Side-chain replacements in a nanobody against a LytTr domain protein

The target was a LytTr DNA-binding domain-containing protein from Sphingobacteriaceae: MKIRKDMNALIIAQEISESRNQETMRGTENHIFIRDTNVIRRLKLDDILFAEAMGDYVKLHTQEKLYAIHTKLKTVEERLPSCSFLRIHRSYIVALNKIDTFQGGSLQIGSRFLPVSDTYKKILNVRMNIL

The starting nanobody, numbered sequentially along its chain, was: DVQLVESGGGLVQPGGSLRLSCAYSGSIYSIDRMDWYRQAPGKERELVAGIPRFGSAYADSTNYADSVKGRFTISRDSAKNTVYLQMNSLKPEDTAVYYCNAVIEWYRGDINYWGQGTQVTVSS

Predicted structure:
């Protein structure tokens, strides 16, 4: 019966769509947790501007507060979504949508001018949506 | 927040030495550099010496005002959370209130924390 076949296919398609939506929502979650001294704190990814290596700590510049977390920059690079964040220097990871200017091997986020290593310049130009 | 407490000031004869201490506490892992400033009566506050938050692990380096080069040495003891200013061959023109300063370089501009200062007087 053609109508019953279409109903079964719709049920299966709906189950696949619901599973795909769940995976998509997990893959598009917009937060990360950091260890801020004795507190595990949620941060919105959209509030993160850039990360800066500082010896045994990484300084995480956010919209409202600056956090120093006890970790390596490589670990931060692995945990931040690569679609939104890019390593630009041995000491810096930036949020691509927060860059104000880029000129002469230096990019600006707010009052900070951050160096871009030669090896990252081509990648950065590709990842920036330059008209 | 960062708290800074200076100590070690006092009265000393010309040619003498003093060591100033600045104990820092609070949110100290965000600090990018520590500086010593001084202010003589009727003068503006001026930079004396600065040191990065970690030794030479980064591109930052110690720096000195020309007037104190070769006589003053800034240093840090990270185990004691203390920055020092060793002042040798003191001159009357070194008389001032000396202030410890901590700088946090943030995307919205630098955040500065200051101690209350310690008086250094170089006089016969």
């Amino acid at each position: 019966m053609k109508i019953r076949k279409d109903m079964n296919a719709l049920i299966i398609a709906q189950e696949i769509s619901e599973s795909r939506n769940q995976e998509t929502m997990r893959g598009t979650e917009n937060h990360i947790f950091i260890r801020d001294t004795n507190v595990i704190r949620r941060l919105k990814l959209d509030d993160i501007l850039f990360a800066e290596a500082m010896g045994d700590y990484v300084k995480l510049h956010t919209q409202e507060k600056l956090y120093a977390i006890h970790t390596k920059l490589k670990t931060v690079e692995e945990r931040l979504p690569s679609c939104s964040f890019l390593r630009i220097h041995r000491s810096y990871i930036v949020a691509l949508n927060k860059i104000d200017t880029f000129q002469g091997g230096s990019l600006q986020i707010g009052s900070r001018f951050l160096p871009v290593s030669d090896t990252y310049k081509k990648i950065l130009n590709v990842r920036m949506n330059i008209l | 927040d960062v708290q800074l407490v200076e100590s070690g000031g006092g009265l000393v004869q010309p040619g003498g030495s003093l060591r100033l201490s600045c104990a820092y506490s609070g949110s100290i892992y965000s600090i990018d550099r520590m500086d010593w400033y001084r202010q003589a009566p009727g003068k503006e506050r001026e930079l004396v010496a600065g040191i990065p938050r970690f030794g030479s692990a980064y591109a930052d380096s110690t720096n000195y005002a020309d007037s104190v080069k070769g006589r003053f040495t800034i240093s840090r003891d990270s185990a004691k959370n203390t920055v020092y200013l060793q002042m040798n061959s003191l001159k009357p023109e070194d008389t001032a209130v000396y202030y410890c300063n901590a700088v946090i370089e943030w995307y919205r501009g630098d955040i500065n924390y200051w101690g209350q200062g310690t008086q250094v007087t170089v006089s016969s």

All structures and effects on binding were computed from a model's assessment of the interface, and none was measured.

1. The first step combined E105L, W106Y and R108K in the nanobody's CDR3. The backbone of Glu105 had hydrogen-bonded to target Lys59 and Arg112, Trp106 had rested against target His61, Glu64, Lys65 and Leu66, and Arg108 had bonded to the backbone of target Gln63. Predicted binding was stronger, and this design became the incumbent. Leu105 and Lys108 kept the old bonds, and the leucine also lay against target Arg112. Tyr106 bonded to the target backbone at Thr62, Gln63 and Lys65 and, through its own backbone, to target Ser111. Elsewhere, nanobody Tyr58 met target Tyr92. The hydroxyl of Tyr106 probably suited the exposed backbone, although its contribution was not isolated.

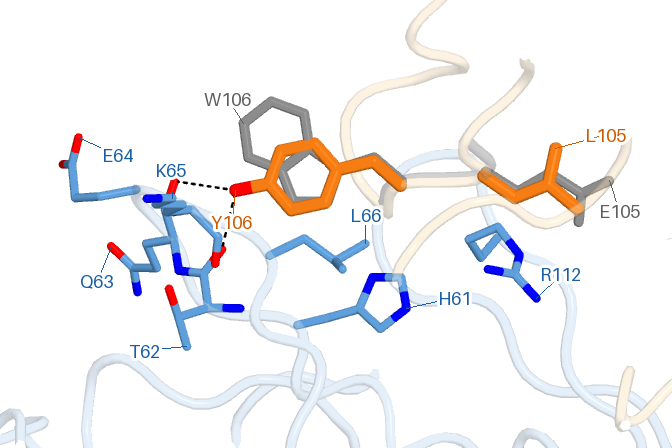
W106Y and E105L near target His61 to Leu66 and Arg112, with old side chains gray, new ones orange and target residues blue. Here and below, any dashes link polar atoms that lie close in one sampled model; the text follows the consensus of the predictions, so the two can differ.

2. Next came I31F, Y58S and K108I. Ile31 in CDR1 had grazed target Met54, Tyr58 in CDR2 had touched target Tyr92 and Pro115 and hydrogen-bonded to the former, and Lys108 had bonded to the target backbone at Gln63. The variant came out far behind in the prediction, with no reliable pose. An isoleucine side chain cannot donate a hydrogen bond, which offered one possible explanation.

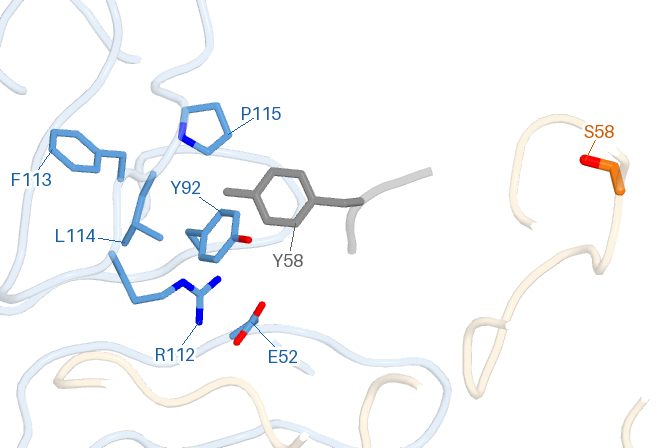
Y58S, overlaid on the earlier pose, near target Tyr92 and Pro115.

3. S56A, L105Y and Y106G were made together. Ser56 in CDR2 had no lasting contact, whereas Leu105 lay against target Arg112 and Tyr106 against target Lys65 and Leu66. Predicted binding was much weaker, and the nanobody could not be placed with confidence. Glycine removed the ring and hydroxyl at 106 and probably loosened the loop, though the other replacements may also have mattered.

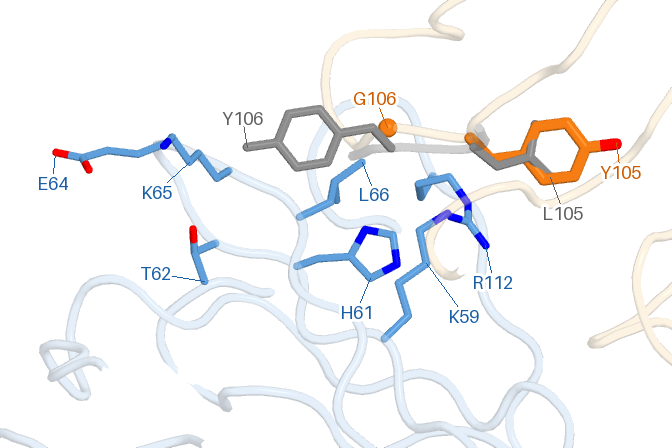
Y106G and L105Y near target Lys59, Lys65, Leu66 and Arg112.

4. This step introduced Y29V and S30W in CDR1, with I104D in CDR3. Tyr29 had leaned on target Tyr57, the backbone of Ser30 had bonded to target Lys59, and Ile104 had brushed target Lys59 and Leu66. The set was expected to hurt badly and gave no dependable complex. Lost aromatic contact, added bulk and a charge beside the target's leucine were all plausible causes.

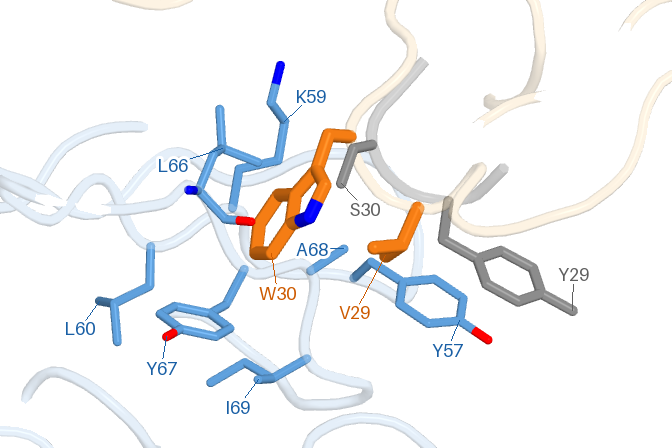
S30W and Y29V, overlaid on the earlier pose, near target Tyr57, Lys59 and Leu66.

5. Y29L, A57G and L105I followed. Tyr29 had contacted target Tyr57, Ala57 in CDR2 had lightly touched target Ser91 and Tyr92, and Leu105 had engaged target Lys59 and Arg112. The design fell far behind the incumbent in the prediction. With no trustworthy pose, there were no contacts to explain why such modest chemical changes cost so much.

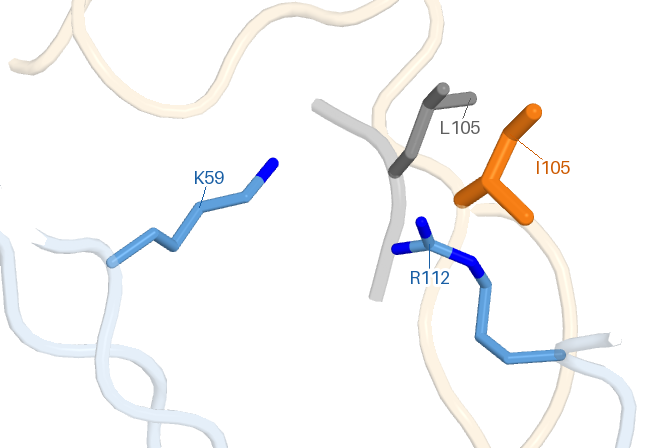
L105I beside target Lys59 and Arg112.

6. The replacements here were D32Q, S56M and L105S. Asp32 in CDR1 had formed a salt bridge with target Lys59 and touched target Met54, while sitting near the like charge of target Glu52. Ser56 had no steady partner, and Leu105 lay along target Arg112. Much weaker binding was predicted, without a credible pose. Losing the salt bridge and the leucine's nonpolar surface may have outweighed any relief from repulsion.

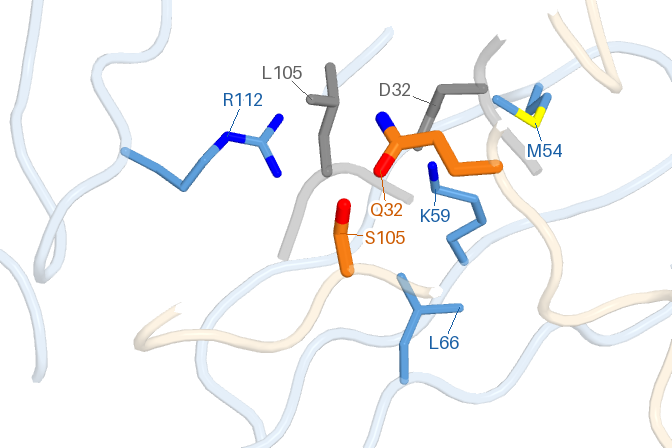
D32Q and L105S near target Met54, Lys59 and Arg112.

7. S30M was tried alone, at a position whose backbone had bonded to target Lys59. Predicted binding was essentially unchanged, and the incumbent stayed. Met30 kept the bond and reached target Leu66, Tyr67 and Ala68. The site evidently had room for a long, flexible side chain, but the added contact brought no clear benefit.

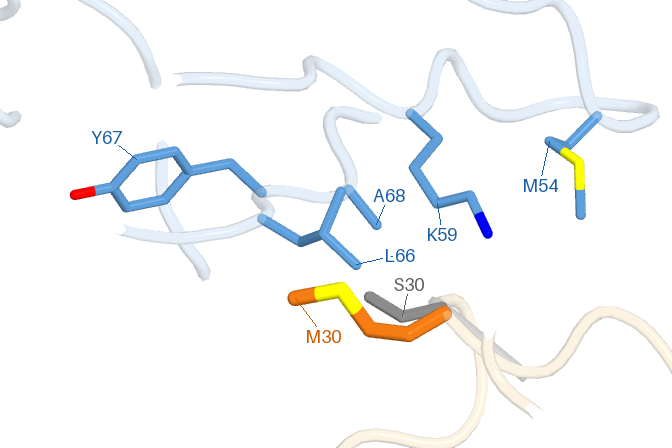
S30M with target Lys59, Leu66, Tyr67 and Ala68.

8. Y58N replaced the CDR2 tyrosine that had lain against target Tyr92 and Pro115 and hydrogen-bonded to Tyr92. The variant came out ahead in the prediction and became the incumbent. Asn58 made no lasting contact, but nanobody Tyr106 now rested against target His61. Removing the ring may have let the nanobody settle better around CDR3. The result also suggested that losing Tyr58 was not, in itself, the problem in step 2.

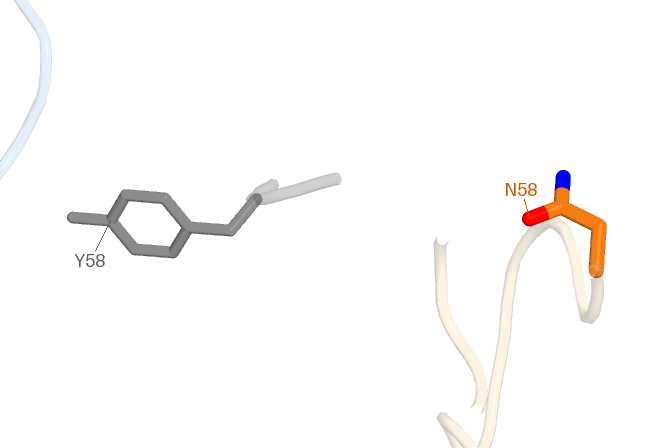
Y58N, with the old binder overlaid on the new pose and no target residue near enough to draw.

9. S30Q, L105F and Y107P were then combined. Ser30 and Leu105 had both bonded through their backbones to target Lys59. Tyr107 in CDR3 had touched target Leu49 and Gln63 and made hydrogen bonds with target His61, Gln63 and Ser111, the last including a backbone pairing. Predicted binding weakened sharply, and no convincing pose emerged. Proline was a likely contributor, since it lacks both the aromatic ring and a backbone NH.

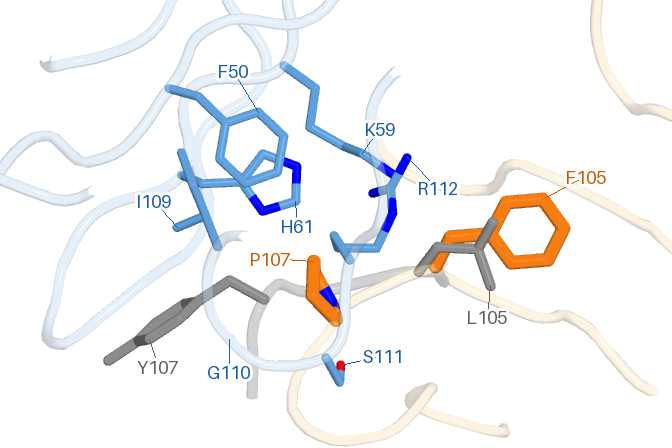
Y107P and L105F, overlaid on the earlier pose, near target His61, Ser111 and Arg112.

10. K108R restored the starting residue where lysine had bonded to the backbone of target Gln63. The replacement was expected to hurt, and lysine was kept. Arg108 bonded to the target backbone at both Gln63 and Glu64, so the contacts did not explain the decline. With charge conserved, the preference may have reflected lysine's smaller end group.

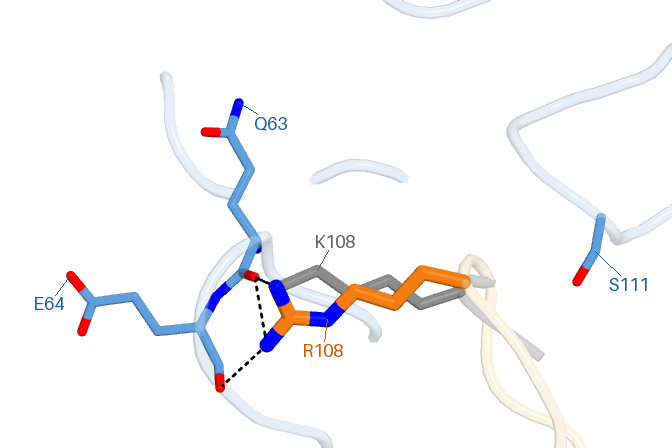
K108R near target Gln63, Glu64 and Ser111.

11. L105I was made on its own. Leu105 had lain against target Arg112, with its backbone bonded to that residue and to target Lys59. The variant came out behind in the prediction. Ile105 still touched the arginine but lost the bond to it, and nanobody Tyr106 lost its backbone bond to target Ser111, although Tyr107 gained contact with target Phe50. Isoleucine branches close to the main chain and may have disturbed the loop's backbone geometry.

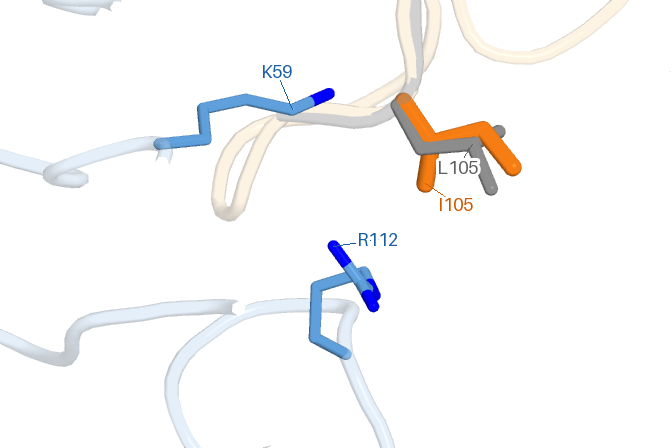
L105I with target Lys59 and Arg112.

12. This step brought together Y29F, D32W and Y107V. Tyr29 had met target Tyr57, Asp32 had paired with target Lys59, and Tyr107 had touched target Leu49 while bonding to target His61, Gln63 and Ser111. Predicted binding was far weaker, and the pose was uncertain. Y29F preserved its ring, so suspicion fell more on the lost salt bridge and the much shorter side chain at 107.

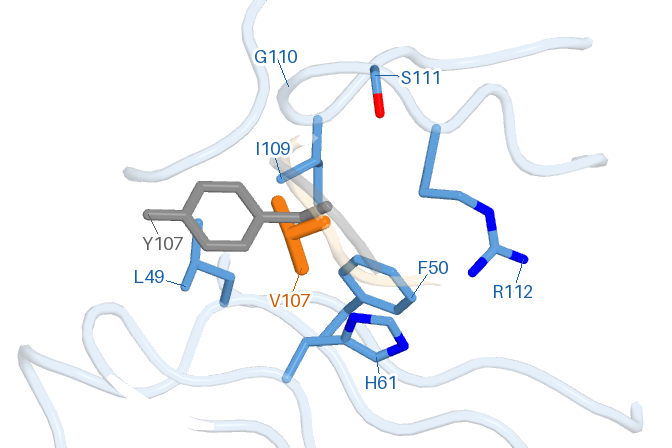
Y107V, overlaid on the earlier pose, near target Leu49, Phe50 and Ser111.

13. S30M was paired with R53L and F54P in CDR2. The backbone of Ser30 had bonded to target Lys59, Arg53 had grazed target Met54, and Phe54 had rested against it. The combination was expected to help and became the incumbent. Met30 again reached target Leu66, Tyr67 and Ala68, while Leu53 had no steady partner and Pro54 only brushed target Met54. Their neighbors engaged instead: nanobody Gly55 paired backbones with target Gly55, Ser56 met target Met54, and Ala57 met target Tyr92. Leu105 lost its bond to target Lys59. Because S30M alone had made little difference earlier, a reshaped CDR2 was the likelier source of the gain.

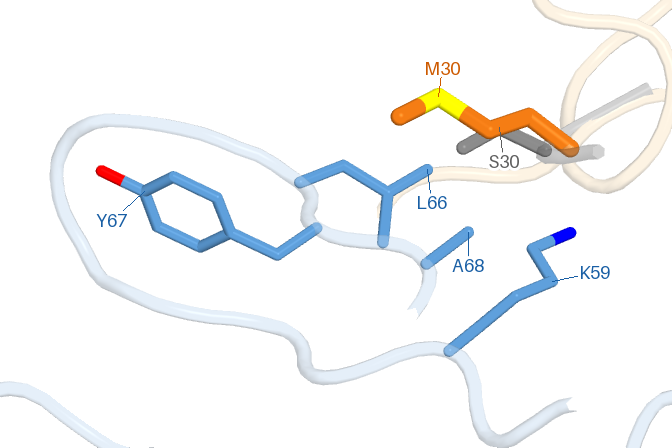
S30M beside target Lys59, Leu66, Tyr67 and Ala68.

14. Y29S, D32F and G55A came next. They altered the ring against target Tyr57, the salt bridge to target Lys59 and the backbone pairing with target Gly55, respectively. The prediction put the variant far behind and offered no reliable placement. The first two replacements removed interacting groups, and alanine may have disfavored a loop shape open to glycine, but these effects could not be separated.

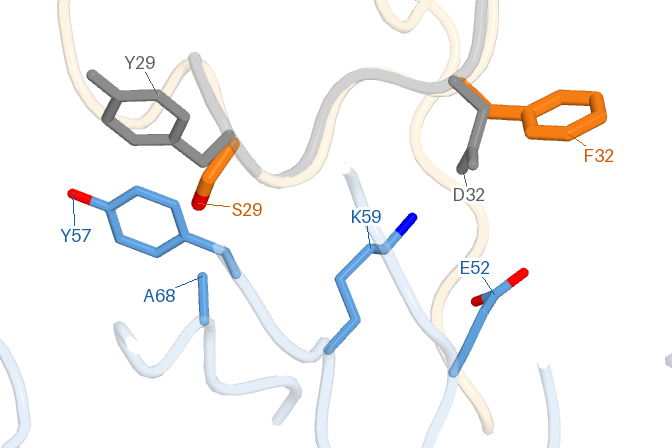
Y29S and D32F, overlaid on the earlier pose, near target Glu52, Tyr57 and Lys59.

15. P54G, Y106N and G109M were introduced together. Pro54 had brushed target Met54, Tyr106 had lain against target His61, Lys65 and Leu66 and bonded to the nearby backbone, and the backbone of Gly109 in CDR3 had bonded to target Ser111. Predicted binding was much weaker. Gly54 still grazed target Met54, but Asn106 only skimmed the target and Met109 had no lasting contact. Nanobody Gly55 lost its backbone pairing, while Ser56 and Tyr107 left target Met54 and Phe50, respectively. Asparagine was probably too short to stand in for tyrosine, and glycine may have relaxed a CDR2 shape held by proline.

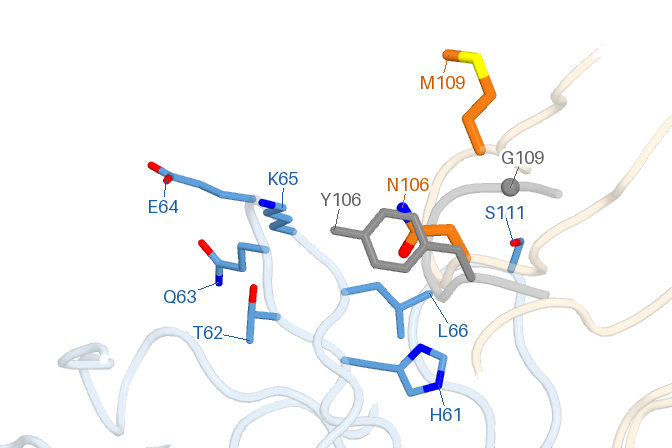
Y106N and G109M near target His61 to Leu66 and Ser111.

16. Y29Q was combined with Y106F and Y107F. Tyr29 had touched target Tyr57, while Tyr106 had bonded to the target backbone at Thr62 and Lys65, and Tyr107 at Gln63. These replacements were expected to hurt, and the incumbent was retained. Gln29 touched target Tyr57 and Ala68. Both phenylalanines kept most of the ring contacts but lost those bonds, and Phe107 also parted from target Phe50 and His61. The hydroxyls therefore seemed useful, although Y29Q may have shared in the decline.

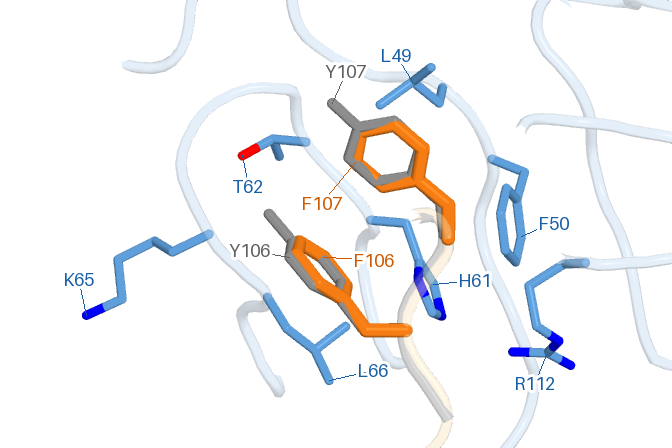
Y107F and Y106F near target Leu49, Phe50, His61, Thr62 and Lys65.

The best design was that of step 13, carrying S30M, R53L, F54P, Y58N, E105L, W106Y and R108K. Its interface was modelled with confidence, and its predicted binding was far stronger than that of the starting nanobody.

Its sequence was: DVQLVESGGGLVQPGGSLRLSCAYSGSIYMIDRMDWYRQAPGKERELVAGIPLPGSANADSTNYADSVKGRFTISRDSAKNTVYLQMNSLKPEDTAVYYCNAVILYYKGDINYWGQGTQVTVSS

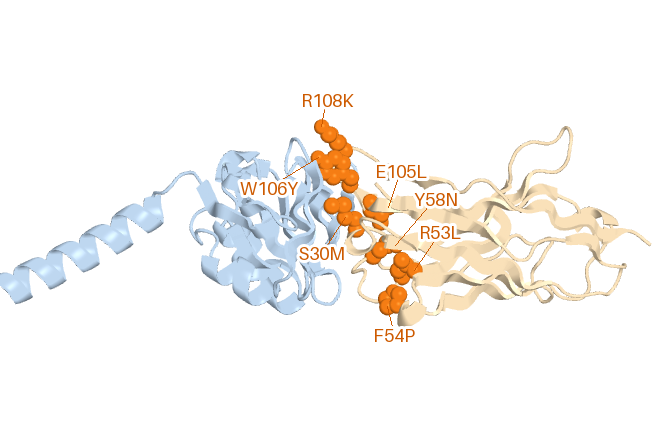
The whole final complex, with the target pale blue, the nanobody pale orange and side chains differing from the start as orange spheres.

Against this target, the predictions favored an interface centered on CDR3. Tyrosines at nanobody positions 106 and 107 supplied rings for target Leu49, Phe50, His61, Lys65 and Leu66, and hydroxyls suited to the backbone around target Gln63. Leucine was preferred to isoleucine at 105, beside target Arg112, and lysine to arginine at 108. Gly109 added a backbone bond to target Ser111.

In CDR1, the favored designs kept Tyr29 against target Tyr57 and the acidic Asp32 opposite target Lys59, though neither was tested alone. Position 30 accepted serine or methionine. In CDR2, the predictions preferred asparagine to tyrosine at 58, and favored Leu53 with Pro54 in a loop that brought Gly55, Ser56 and Ala57 against the target.

The changes to avoid were branching near the backbone at 105 and, on the evidence of combined replacements, removing the CDR3 tyrosines or the Asp32 salt bridge. Extra contacts alone did not reliably strengthen predicted binding.